Mutations in an antibody Fv designed against a bacterial endonuclease

The starting design was an antibody Fv modelled on a bacterial endonuclease. All structures and binding effects described here were computed, and none was measured.

Target: MSWSVYIILCSDDSLYTGISTDVERRFHQHQTGKGAKYFRSRQPQKIVFLDTGHCHSSAAQLEMQIKKMKRIDKARLISTRNTQVTEEK

Starting design: VH: EVQLVESGGGLVQPGGSLRLSCAASGFTISSYQMHWVRQAPGKGLEWVASIYLKDGSTYYADSVKGRFTISADTSKNTAYLQMNSLRAEDTAVYYCARVRGLGALAYWGQGTLVTVSS VL: DIQMTQSPSSLSASVGDRVTITCRASQSISIFLAWYQQKPGKAPKLLIYSSSILQSGVPSRFSGSRSGTDFTLTISSLQPEDFATYYCQQVYSSVRTFGQGTKVEIK

In silico complex, binder last:
């Protein structure tokens, strides 16, 4: 089963990092109050980073690395990383 | 299966021009960064250029800036390296490569040899 | 440009030895470092990305670590097939740079 690492831009301009085997379903869960506690006070706006093709272990390692990053390094990751998210709808 | 096949290498005189091609299969280049990396005989790897096809941004090593141009034709799923004003120090095997996703180069072609000699 | 200083330039070791190769960046590059293996006449092969994450299909005897701007590739028990040249590459800047390479020879 393929895992993805993602970052969501939130309504308060914060960045949320997570992993999932189905990022679309997880995003909808966050939108509808069925997801992470983090989204009780803010809205998920869009996915700004997506890295697919992981096993659970490598996705978790990358998630942990990203969560420890300073904001400027996360922004660099988002802006310079080639993403497979090609459509905004 | 991801495959990259370089072509267009050969013998060229100093000051001459050459265009390298990198034909991609197993993925669509429009969503990725494509890179050229070269290796002079008996020497280490030198990064040459990249193109981010989503927005068309290009970047070059100082050693080739102004002389080389990276480009792509998405309808042919092919990246190019136009090399002008070639010098003896440009002699190398030229590899094309695609990023994994985090910028590391996970997929490489077999390389094409460029020899610049009078 | 970000300079990547790789050491040693070459080493000889026996099968079963623990081998360590280091790479130092001239400035902070966060986690954005990759390690490659290259055998004579072949294209480079990605071993490690994000300083410490193994690429799919790479044996677990390979590992990577970071301490500030110092990066280490370790082979815990050298095998005959590990005879190759190893390169680090910073992938922090859009203008990429490789280290000079480390040739590993098996005694």

Numbering is sequential along each chain. Binder residues are marked VH or VL, and unmarked residues belong to the target.

VL lay against the target's helices. VL Ile53 packed on Ser58, Gln61 and Leu62, VL Ile31 on Gln65 and Met69, and VL Phe32 on Met69 and Leu77. VL Ser50 and VL Ser52 hydrogen-bonded to Gln65, and VL Tyr92 to Arg76. On the strands, VL Tyr49 met His54, VH Arg100 formed a salt bridge with Asp51, and VH Leu102 bridged Phe49 and the helical Leu62. CDR-H1 and CDR-H2 reached the stretch from Thr80 to Val85.

Design 1. VH p.Gly101Asp likely made the binder much looser than the start. The CDR-H3 glycine had only grazed Asp51 and Asn82, and the mutant could not be placed reliably on the target. There may have been little room for a side chain, particularly an acidic one near Asp51.

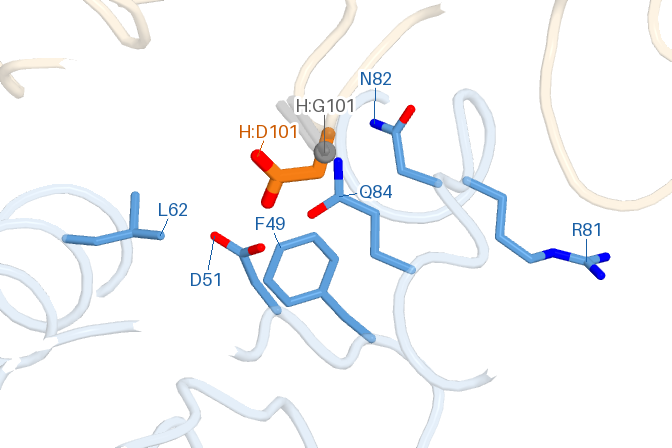
VH p.Gly101Asp near Asp51 and Asn82, with the old side chain in gray, the new one in orange and target residues in blue. The close-ups each come from a single predicted structure, whose polar contacts are dashed; only those that persist from model to model count as bonds in the text.

Design 2. In terms of predicted binding, VL p.Ile53Thr made the binder far inferior to the best design so far. The CDR-L2 isoleucine had covered Ser58, Gln61 and Leu62, whereas threonine gave no dependable binding mode. Threonine is also branched, but smaller and polar, so this helix face probably needed the hydrocarbon bulk.

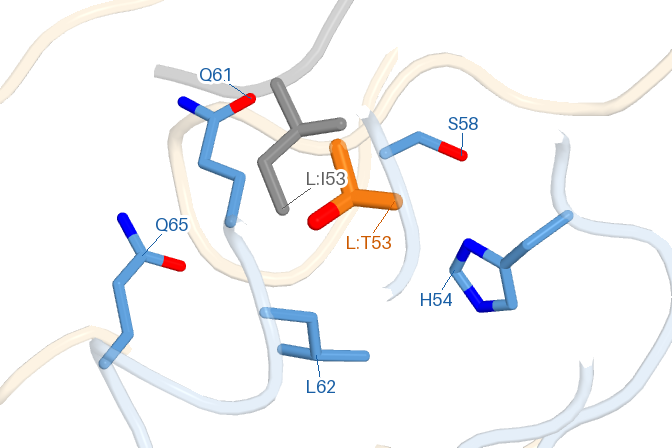
VL p.Ile53Thr beside Ser58, Gln61 and Leu62.

Design 3. Binding-wise, the VL p.Ser51Asp/p.Tyr92Arg variant was predicted to be severely impaired. VL Ser51 had brushed Gln65, and VL Tyr92 had packed on and hydrogen-bonded to Arg76. With both new charges present, no convincing complex emerged, and this design alone could not show which mutation was responsible.

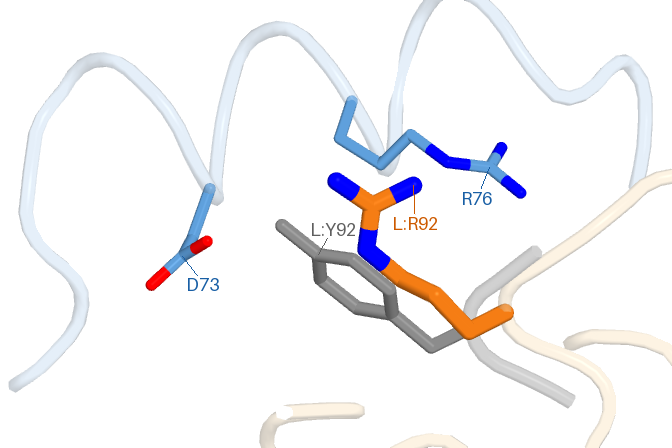
VL p.Tyr92Arg with Asp73 and Arg76.

Design 4. The VL p.Phe32Trp/p.Tyr49Glu variant seemed, in the model, to bind far less strongly than the best design so far. The original rings had rested on Met69 and Leu77 and on His54, respectively, and the mutant's position was uncertain. Tryptophan may have been too large, or glutamate a poor substitute for the framework ring.

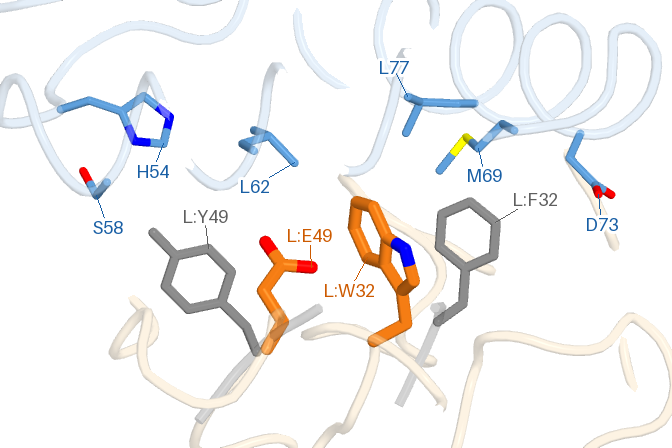
VL p.Phe32Trp/p.Tyr49Glu with His54, Met69 and Leu77.

Design 5. With VH p.Leu102Tyr and VL p.Ser30Phe, the binder was expected to underperform the best design so far by a wide margin. The leucine had packed on Phe49 and Leu62, while the serine had skimmed Met69 and Asp73. No trustworthy arrangement was found, perhaps because one or both rings crowded the interface.

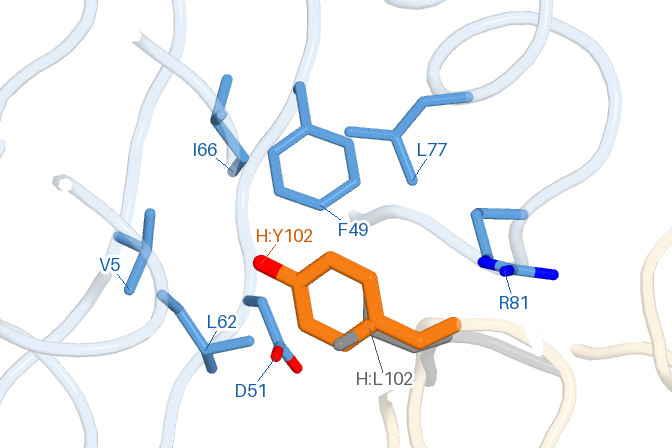
VH p.Leu102Tyr near Phe49, Asp51 and Leu62.

Design 6. For VH p.Tyr52Gly, computed binding was essentially unchanged. The CDR-H2 tyrosine had made only glancing contact with Arg81 and Thr83. Glycine made no lasting contact, while VH Ser31 gained a backbone hydrogen bond to Thr83. The ring apparently contributed little here, and the mutation was not kept.

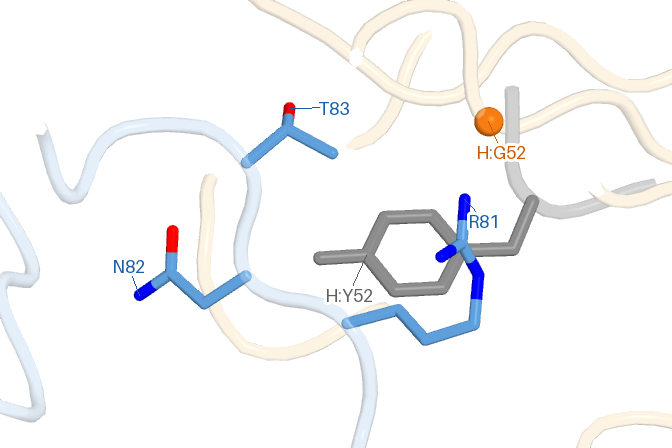
VH p.Tyr52Gly near Arg81 and Thr83.

Design 7. VL p.Phe32Tyr was predicted to make the binder looser than the best design so far. The CDR-L1 ring kept Leu77 but lost Met69, and a new hydrogen bond from VH Tyr59 to Arg81 did not compensate. The added hydroxyl probably suited this nonpolar patch poorly.

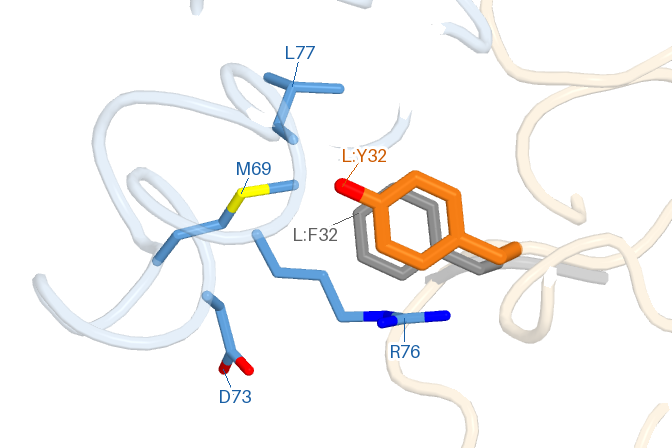
VL p.Phe32Tyr with Met69 and Leu77.

Design 8. In terms of modelled binding, VL p.Ser30Thr made the binder inferior to the best design so far. Serine had lightly touched Met69 and Asp73. Threonine packed on Asp73, but VL Phe32 lost Met69. Together with design 7, this suggested that the ring's contact with methionine mattered and was easily disturbed.

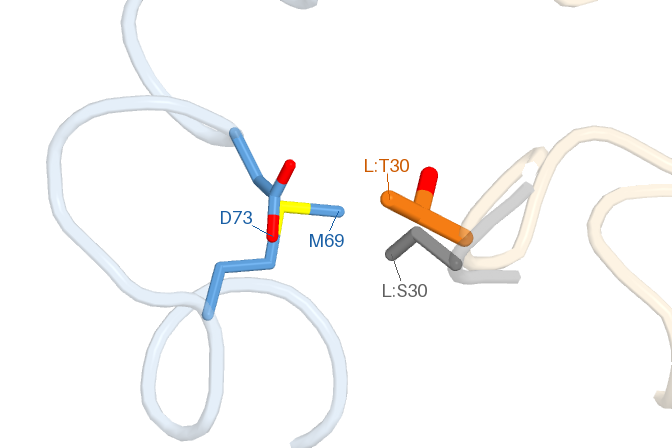
VL p.Ser30Thr beside Met69 and Asp73.

Design 9. Binding-wise, the VH p.Ser31Ala variant was computed to be about the same. The CDR-H1 serine had no persistent partner and alanine merely grazed Gln84, so the hydroxyl seemed dispensable. The starting design remained the best so far.

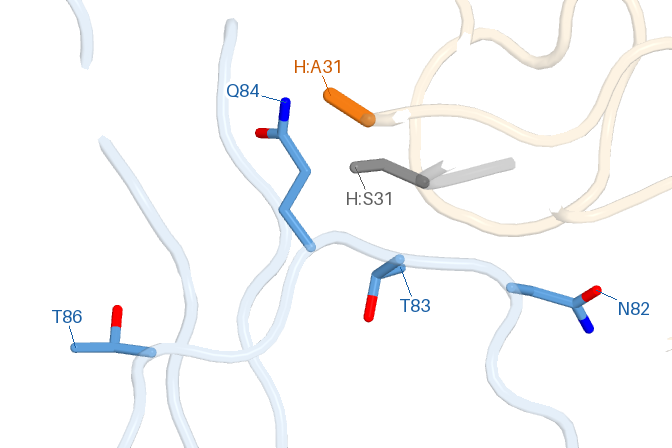
VH p.Ser31Ala near Thr83 and Gln84.

Design 10. The VH p.Gln33Glu variant was predicted to bind more strongly than the best design so far, and replaced it. The CDR-H1 glutamine had hydrogen-bonded to the Thr80 backbone and packed on Asn82. Glutamate instead packed on Arg81, as did VH Tyr52 and VH Tyr59, and VL Tyr92 gained a backbone hydrogen bond to Arg76. Meanwhile, VH Tyr32 lost its packing on Gln84, and VH Lys54 its bond to the Val85 backbone. Opposite charges plausibly favored this regrouping around Arg81, although no salt bridge was seen.

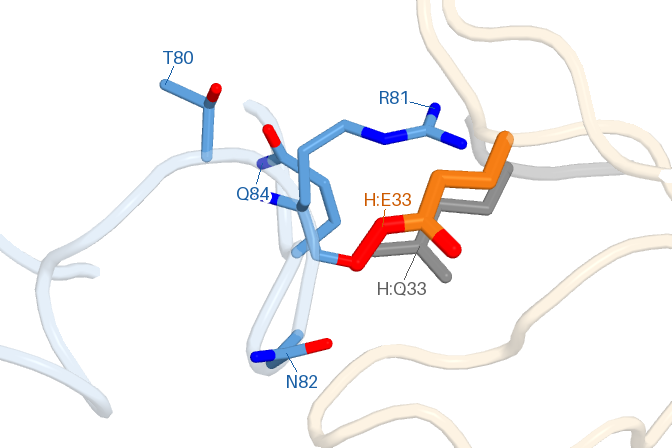
VH p.Gln33Glu with Thr80, Arg81 and Asn82.

Design 11. With VL p.Arg96Phe, the binder underperformed the best design so far in the prediction. The CDR-L3 arginine had just reached Asn82, and phenylalanine had no stable target contact. So small a change in contacts did not explain the loss.

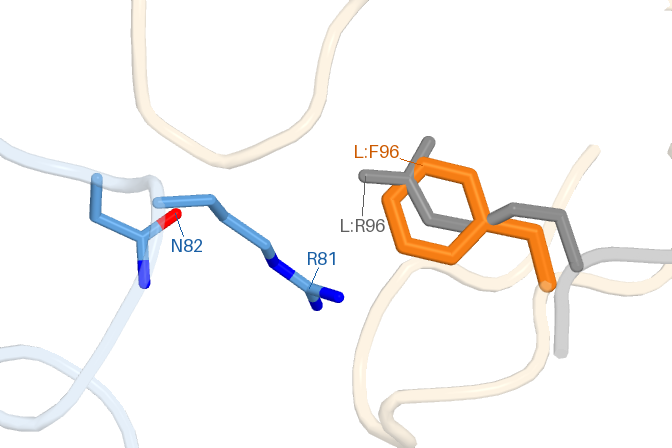
VL p.Arg96Phe near Arg81 and Asn82.

Design 12. For VH p.Tyr32Lys/p.Gly101Lys, computed binding was greatly weakened. The tyrosine had brushed Thr86, and the glycine Asp51 and Gln84. The mutant had no reliable placement. The two effects could not be separated, but alongside design 1 the result suggested that VH position 101 needed glycine's small size or flexibility more than either charge.

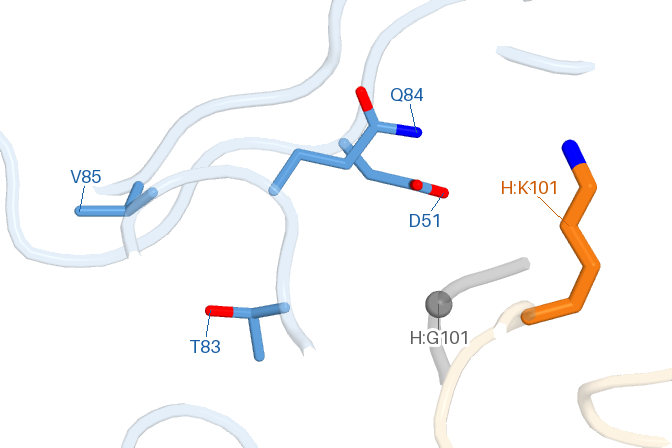
VH p.Gly101Lys near Asp51 and Gln84.

Design 13. VH p.Tyr59Leu likely made the binder neither tighter nor looser than the best design so far. The CDR-H2 ring's packing on Arg81 dwindled to a light touch with leucine, suggesting that this contact was secondary. Tyrosine was retained.

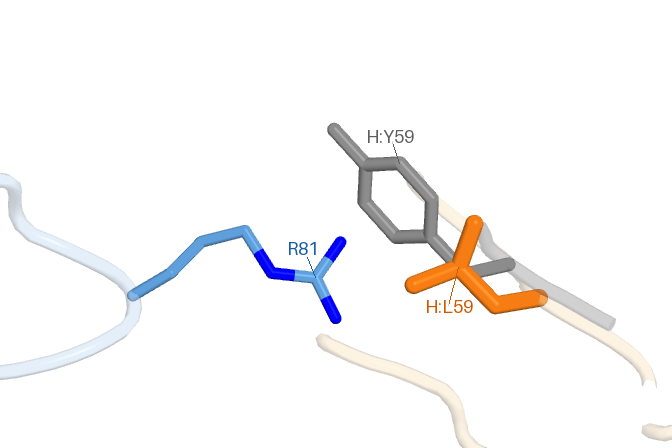
VH p.Tyr59Leu beside Arg81.

Design 14. In terms of predicted binding, VL p.Ile31Phe made the binder superior to the best design so far, and it was carried forward. The CDR-L1 phenylalanine kept isoleucine's contacts with Gln65 and Met69 and added Lys68, its broad ring probably covering more of the helix. VL Ser30 now packed on Asp73, and VL Tyr92 hydrogen-bonded to the same aspartate. Packing of VH Tyr59 on Arg81 and of VL Ile53 on Gln65 was lost.

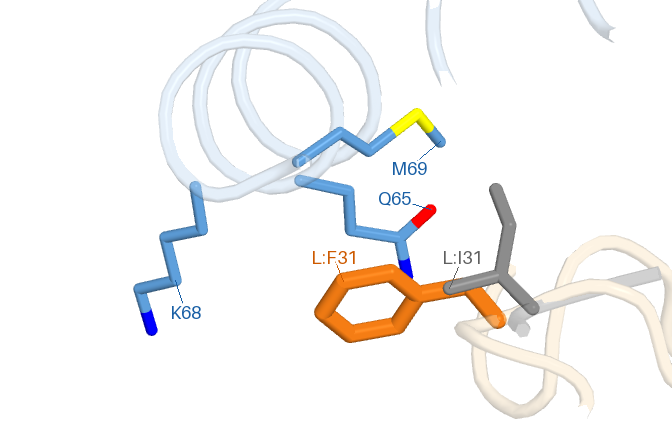
VL p.Ile31Phe with Gln65, Lys68 and Met69.

Design 15. Binding-wise, the VL p.Phe31Ser/p.Ser51Gln variant was predicted to be impaired. Serine lost the ring's contact with Lys68 and only skimmed Gln65 and Met69. Glutamine, like the serine it replaced, hardly met Gln65. Lost packing was the likelier cause, although neither mutation was tested alone.

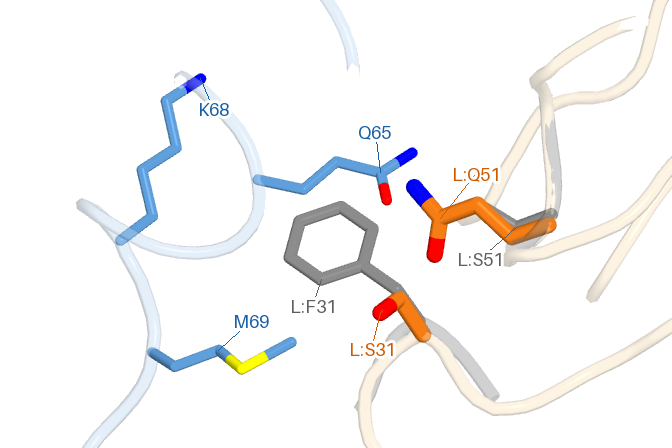
VL p.Phe31Ser/p.Ser51Gln with Gln65, Lys68 and Met69.

Design 16. The VL p.Tyr92Arg variant seemed, in the model, to bind about as strongly as the best design so far, and was not adopted. In CDR-L3, arginine replaced the hydrogen bond to Asp73 with a salt bridge. It still packed on Arg76, but lost the backbone hydrogen bond and brought like charges together, so the effects may have cancelled. This cast suspicion on VL p.Ser51Asp in design 3, though the background had since changed.

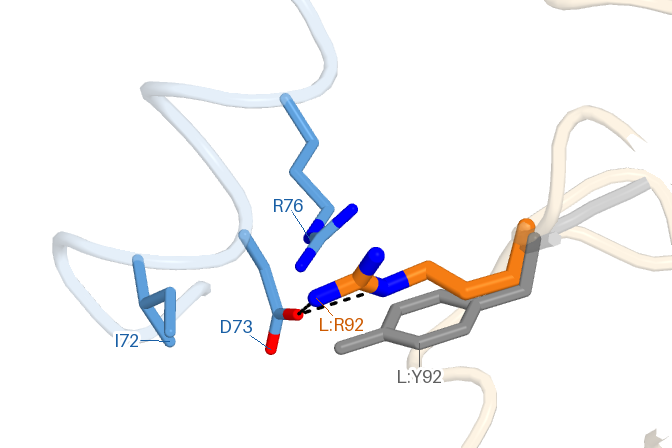
VL p.Tyr92Arg with Asp73 and Arg76.

Design 17. With VL p.Phe31Tyr/p.Ser93Gly, the binder was predicted to outperform the best design so far, and both mutations were kept. Tyrosine still packed on Gln65 and Met69 but no longer on Lys68. Glycine, like serine, only brushed Arg76. These contacts did not account for the gain, and neither mutation could be credited alone.

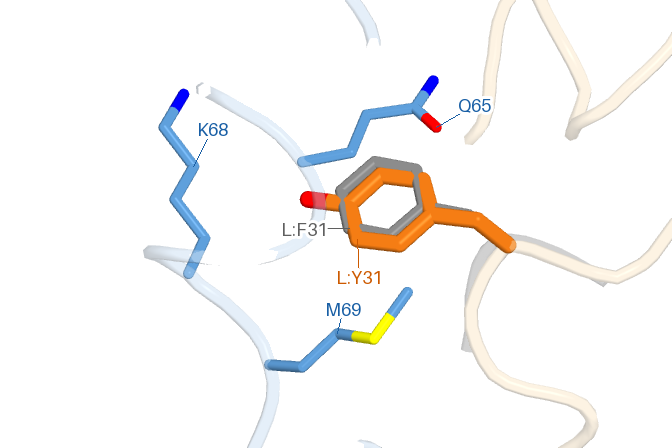
VL p.Phe31Tyr with Gln65, Lys68 and Met69.

Design 17 was the best overall, with a confidently modelled interface and much stronger predicted binding than the start. Its net changes were VH p.Gln33Glu and VL p.Ile31Tyr/p.Ser93Gly.

Final design: VH: EVQLVESGGGLVQPGGSLRLSCAASGFTISSYEMHWVRQAPGKGLEWVASIYLKDGSTYYADSVKGRFTISADTSKNTAYLQMNSLRAEDTAVYYCARVRGLGALAYWGQGTLVTVSS VL: DIQMTQSPSSLSASVGDRVTITCRASQSISYFLAWYQQKPGKAPKLLIYSSSILQSGVPSRFSGSRSGTDFTLTISSLQPEDFATYYCQQVYGSVRTFGQGTKVEIK

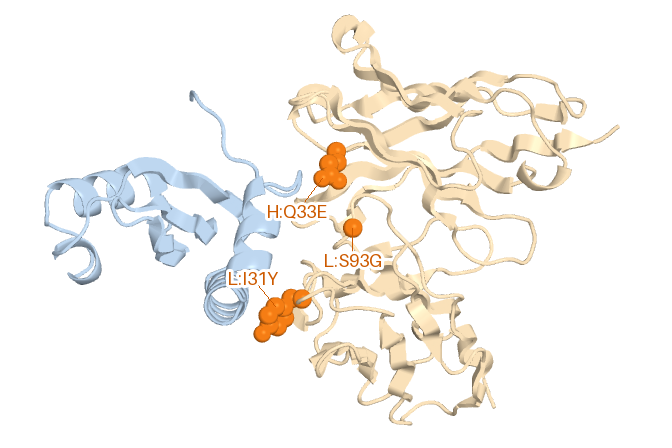
The final complex, with the target in pale blue, the binder in pale orange and the side chains that differ from the start as orange spheres.

Overall, the predictions favored close packing on the target's helices: an aromatic ring at VL 31 over Gln65 and Met69, phenylalanine at VL 32 against Met69 and Leu77, and isoleucine at VL 53 against Ser58, Gln61 and Leu62. They also favored glutamate at VH 33 beside Arg81, and tolerated tyrosine or arginine at VL 92 by Asp73 and Arg76.

The final interface retained VH Arg100 on Asp51, VH Leu102 on Phe49 and Leu62, VL Tyr49 on His54, and the bonds from VL Ser50 and VL Ser52 to Gln65, although none of these positions was tested alone. VH positions 31, 52 and 59 accepted the substitutions tried. The predictions argued against a charged side chain at VH 101, added polarity at VL 32 or VL 53, enlarging VL Ser30, and replacing VL Arg96 with phenylalanine.